# Reading the interface between a minibinder and a DUF3576 protein

The starting design was a 63-residue minibinder whose two helices lay mainly against the strands of its target, a DUF3576 domain-containing protein from a Gemmatimonadales bacterium. All structures and binding effects here were computed, and none was measured experimentally.

Target sequence: MALSRSHTYLLLLLSFSAGACSGLVAGPESSSVTPVPASRDSAYVRSRRALQGEAFTLDVVDSAGGRLTGTRWPSASAQQGTSAACHVMVALQIQGNRNSSEVTSTSRWVAPGGMSDKAPTVCEKERSEVLDRTAQVLAPPAAP

Starting binder: SSEREERRRELRRLKAIVRALRARAIRIYLNMGSDDPLRQAVLQIIDILAVLEHRIQQAIEQQ

Binder helix 1 rested on target D59, V60, R67, T69 and T71. Helix 2 met target L24, W73, M89, R108 and V110, and both helices reached the target's loop residue E29. A script chose the edits, applying each trial to the running best.

## Trial 1: R27K/L30F/L52I

Binder R27 touched target V60, binder L30 lay against target V60, R67 and T69, and binder L52 had no lasting contact. Predicted affinity fell sharply. The variant could not be placed reliably on the target. Phenylalanine may have crowded the L30 site, but the three effects could not be separated.

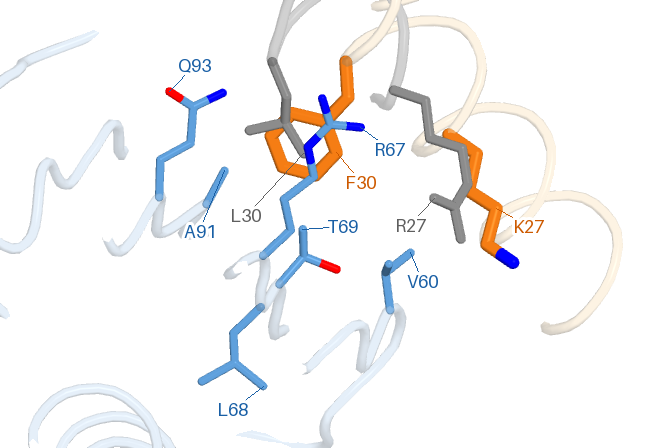
L30F and R27K near target V60, R67 and T69, with old side chains gray, new ones orange and target residues blue. Here and below, any dashes link polar atoms that lie close in one sampled model; a bond that most other predictions lack is treated as absent in the text.

## Trial 2: Q40L

Binder Q40, on helix 2, made no persistent target contact. When Q40L was modeled, the complex was destabilized. Leucine found no partner either, so the contacts did not explain the loss.

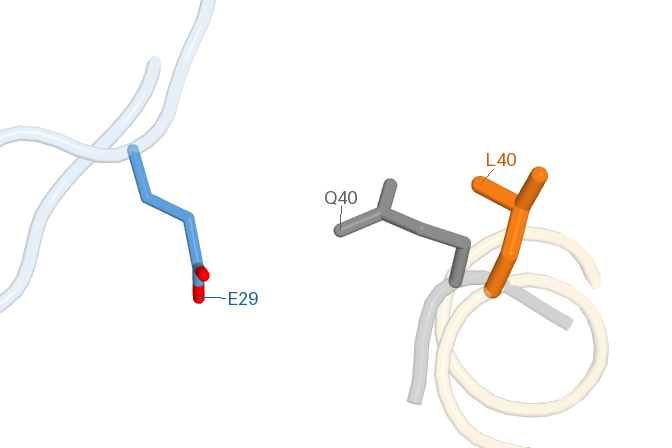
Q40L beside target E29.

## Trial 3: H54L

Binder H54 rested against target W73. Due to H54L, the predicted interaction was undermined. Leucine met target Q79, H87 and P112 instead. Some contacts formed elsewhere, but binder R39 lost its salt bridge to target E29, and binder I46 left target M89. Histidine's flat ring may have suited tryptophan better, helping hold helix 2 in position.

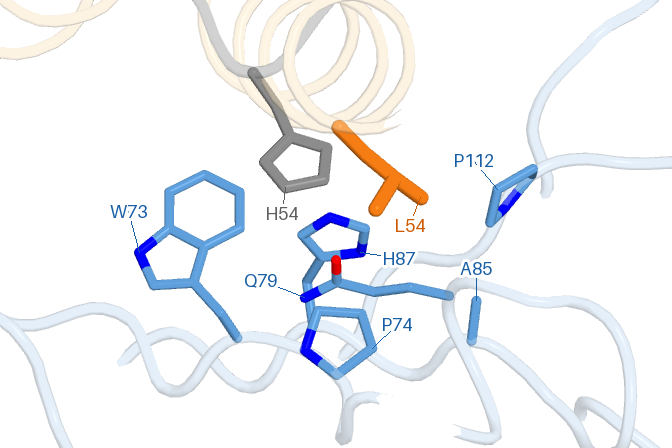
H54L among target W73, Q79, H87 and P112.

## Trial 4: L30Y

Binder L30, which sat against target V60, R67 and T69, was now changed alone. Predicted affinity dropped steeply. No dependable binding arrangement emerged. Together with the earlier phenylalanine variant, this suggested that the site accommodated leucine better than a large, rigid ring.

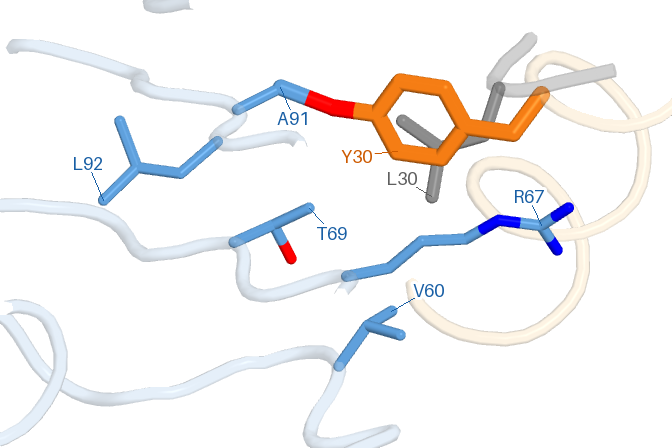
L30Y near target V60, R67 and T69.

## Trial 5: L43D

Binder L43 leaned on target R108. When L43D was modeled, the complex was severely destabilized, and its geometry became uncertain. Aspartate might seem a natural partner for arginine, but it removed nonpolar surface that could pack along the arginine's chain. Nearby target E29 may also have repelled it.

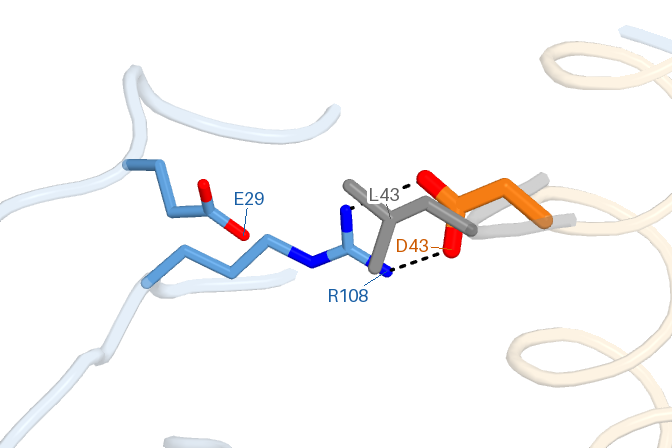
L43D with target E29 and R108.

## Trial 6: I26K

Binder I26 nestled against target D59, V60 and T69. Due to I26K, the predicted interaction was badly undermined. The binder had no credible placement. Although D59 offered an opposite charge, this spot probably needed a branched hydrophobic group, and burying lysine's charge would have been costly.

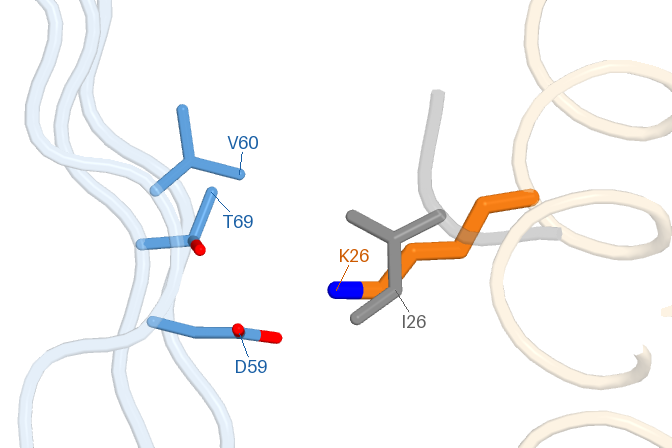
I26K against target D59, V60 and T69.

## Trial 7: E6P

Binder E6 lay early in helix 1, away from the target. Predicted affinity stayed about level, and the edit was not kept. Proline also made no lasting contact. It usually disrupts helices, but any distortion here was probably too remote to matter.

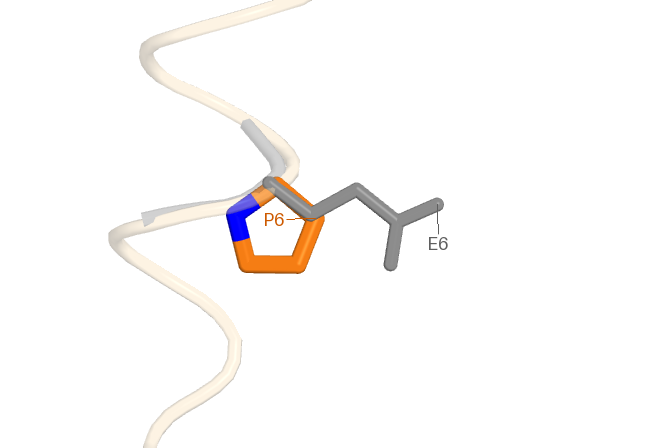
E6P, with the old binder laid onto the new pose and no target residue close enough to draw.

## Trial 8: A50S

Binder A50, on helix 2, sat against target W73. When A50S was modeled, the complex was stabilized, and this variant became the running best.

Serine only grazed target W73, H87 and M89, but the binder shifted and its I48 reached target A20. The gain may have come from this repositioning, since the new hydroxyl showed no hydrogen bond to the target.

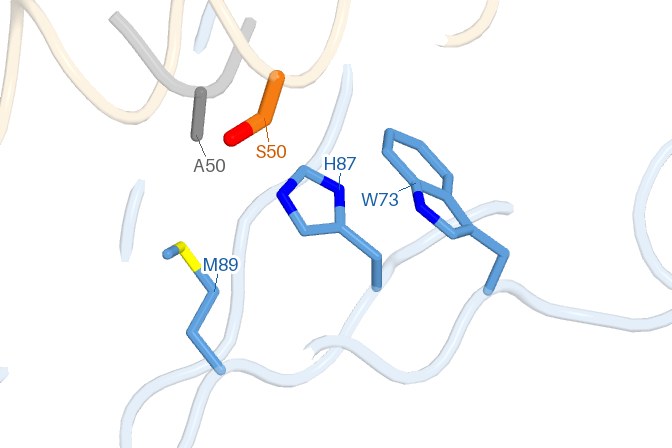
A50S near target W73, H87 and M89.

## Trial 9: R39K/Q40K/V42I

Binder R39 formed a salt bridge with target E29, which binder Q40 now brushed. Binder V42 had no regular partner. Due to these edits, the predicted interaction was greatly weakened.

None of the new residues held a target contact. Binder R27, L43 and I46 also lost their packing against target V60, E29 and M89, respectively. Losing hold of E29 plausibly contributed, though no edit was isolated. Keeping a positive charge at position 39 had not preserved the salt bridge.

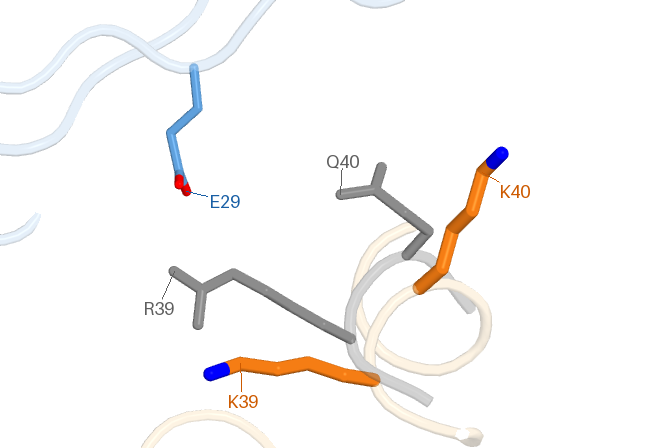
R39K and Q40K beside target E29.

## Trial 10: A23K/R27L/R39Y

Binder A23 had no stable contact. Binder R27 touched target V60 but lay near the like charge of target R67, while binder R39 paired with target E29. Predicted affinity rose, and all three edits were carried forward.

K23 lay along target D59 and hydrogen-bonded to its backbone. L27 kept the V60 contact without the charge, and Y39 both packed against E29 and hydrogen-bonded to it. The binder shifted again: its Q58 gained a hydrogen bond to target Q79, its R22 lost one to target T71, and its I48 left target F16 and A20. Reduced repulsion and added packing were plausible benefits, but no single edit could be credited.

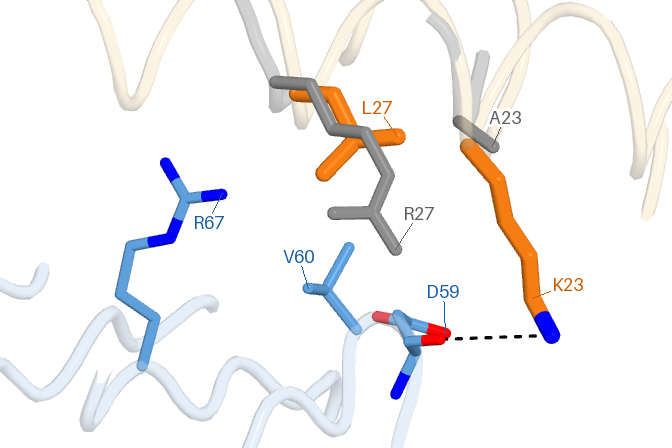
R27L and A23K near target D59, V60 and R67.

## Trial 11: R22K

Binder R22 formed a salt bridge with target D59. When R22K was modeled, the complex was stabilized, giving a new running best.

Lysine kept the bridge, packed against D59 and restored the hydrogen bond to target T71. Binder R19 gained its own bridge to D59 and a hydrogen bond to the backbone of target L58. Lysine's smaller tip may have made room for this network. It apparently outweighed the costs: binder E53 approached the like charge of D59, binder K23 lost its backbone hydrogen bond, and binder L30 and L43 slipped off target V60 and E29, respectively.

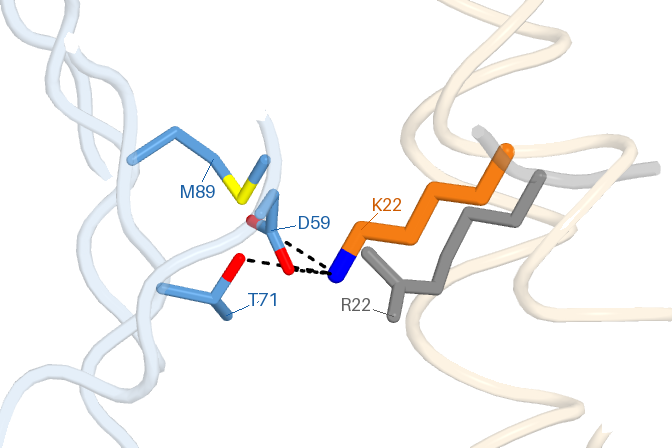
R22K with target D59, T71 and M89.

## Trial 12: L43M

Binder L43 still rested on target R108. With L43M, the predicted interaction was essentially undisturbed, so leucine stayed. Methionine touched both R108 and target E29. A flexible nonpolar chain seemed an adequate substitute, although the extra contact brought no clear benefit.

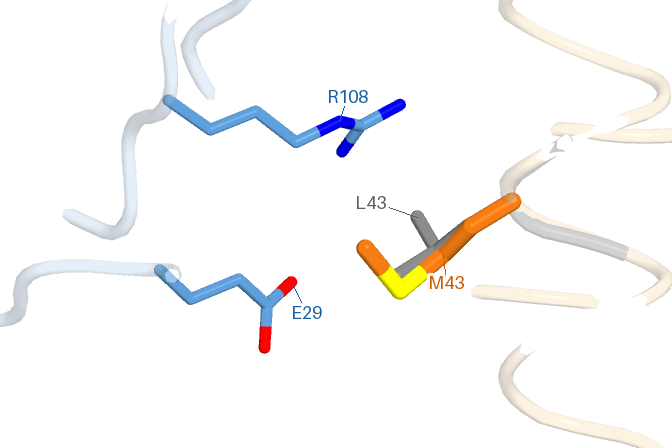
L43M near target E29 and R108, with the old binder laid onto the new pose.

## Trial 13: L43Y

Binder L43, lying against target R108, was next replaced by tyrosine. Predicted affinity fell a long way. Tyrosine still touched R108, so the contacts alone did not account for this. Considered alongside aspartate and methionine, the result suggested a preference for a medium-sized, pliable hydrophobic side chain.

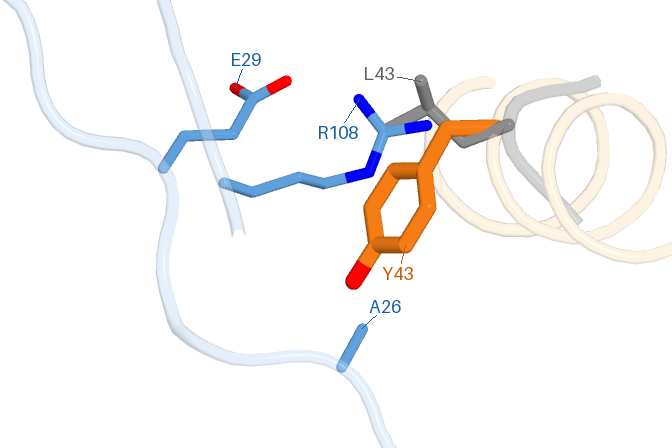
L43Y among target A26, E29 and R108.

## Trial 14: K22E/K23R/D47E

Binder K22 engaged target D59 and T71, and binder K23 lay against D59. Binder D47 formed a salt bridge with target R108 and touched target V110. When these edits were modeled, the complex was strongly destabilized, with no trustworthy arrangement remaining.

Glutamate at position 22 would be expected to repel D59, and the longer acid at 47 may have fitted poorly. Neither explanation was tested alone.

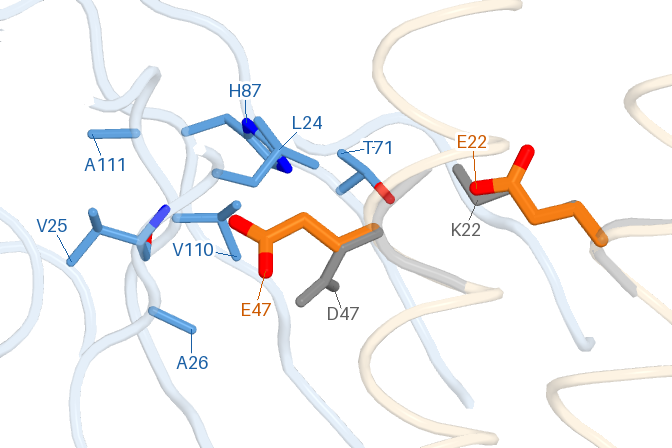
D47E and K22E with target L24, T71, H87 and V110, the variant laid onto the earlier design's pose.

## Trial 15: Y29S/D47Y/H54Y

Binder Y29 hydrogen-bonded to target E29, binder D47 met target R108 and V110, and binder H54 lay against target W73. Due to these edits, the predicted interaction was severely undermined. No convincing placement was found.

Serine was probably too short to reach E29, tyrosine at 47 could not form the salt bridge, and tyrosine at 54 added bulk. Any of these could have contributed.

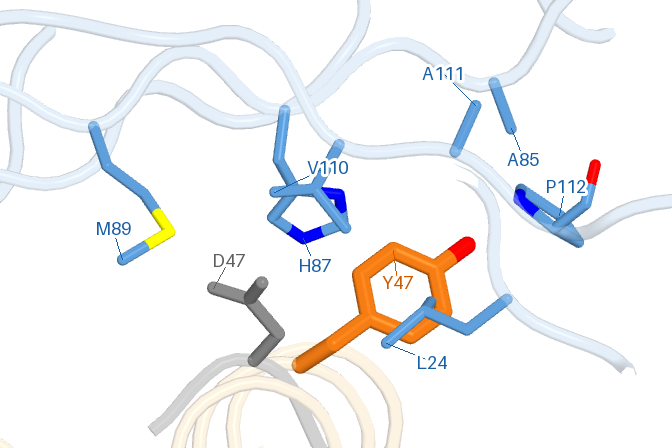
D47Y near target L24, H87, M89 and V110.

## Trial 16: L27Q

Binder L27 sat against target V60. Predicted affinity was little changed, and leucine was retained. Glutamine made only glancing contact with V60, suggesting that close hydrophobic packing was dispensable here. Both residues avoided placing a positive charge beside target R67.

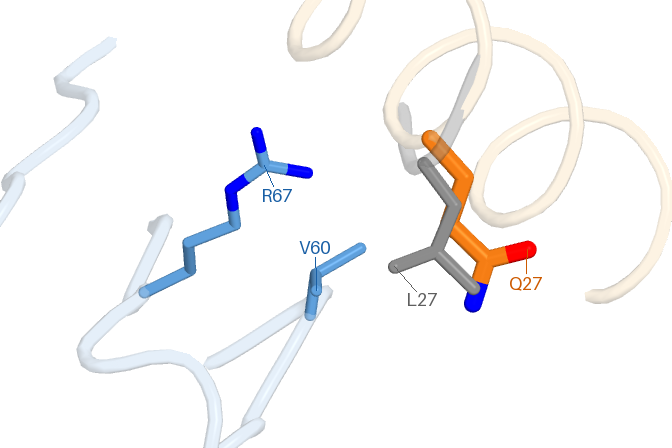
L27Q beside target V60 and R67.

## The final design

The best design overall came from trial 11 and carried R22K/A23K/R27L/R39Y/A50S. It was predicted to bind far better than the start, with a confidently modeled interface.

Final binder: SSEREERRRELRRLKAIVRALKKRAILIYLNMGSDDPLYQAVLQIIDILSVLEHRIQQAIEQQ

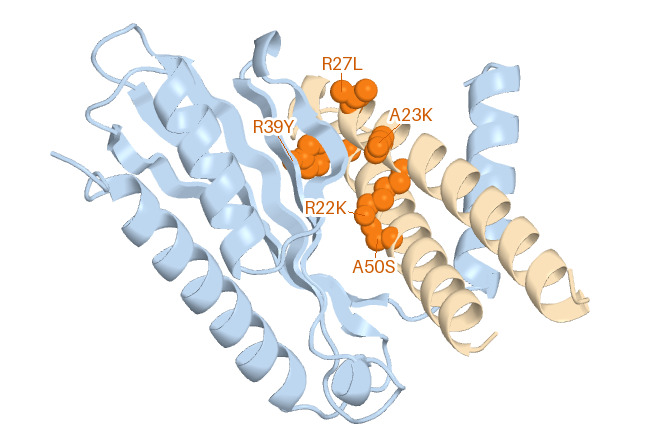
The whole final complex, with the target pale blue, the binder pale orange and side chains that differ from the start as orange spheres.

## What this target wants from a binder

On binder helix 1, the predictions favored positive side chains around target D59: R19, K23 and especially K22, which also reached target T71. Beside them, they favored aliphatic packing by binder I26 and L30 on the strand surface around target T69. Binder position 27 accepted neutral leucine or glutamine.

On helix 2, they favored leucine or methionine at 43 against target R108, small polar serine at 50, and histidine at 54 against target W73. The best model also paired binder D47 with target R108, and binder Y29 and Y39 with target E29, although those positions were only changed in combinations.

The predictions argued against lysine at binder position 26, a bulky ring at 30, aspartate or tyrosine at 43, and leucine at 40 or 54. Less certainly, they discouraged an acid at 22. An opposite charge nearby was not sufficient reason to give up a well-fitting hydrophobic side chain.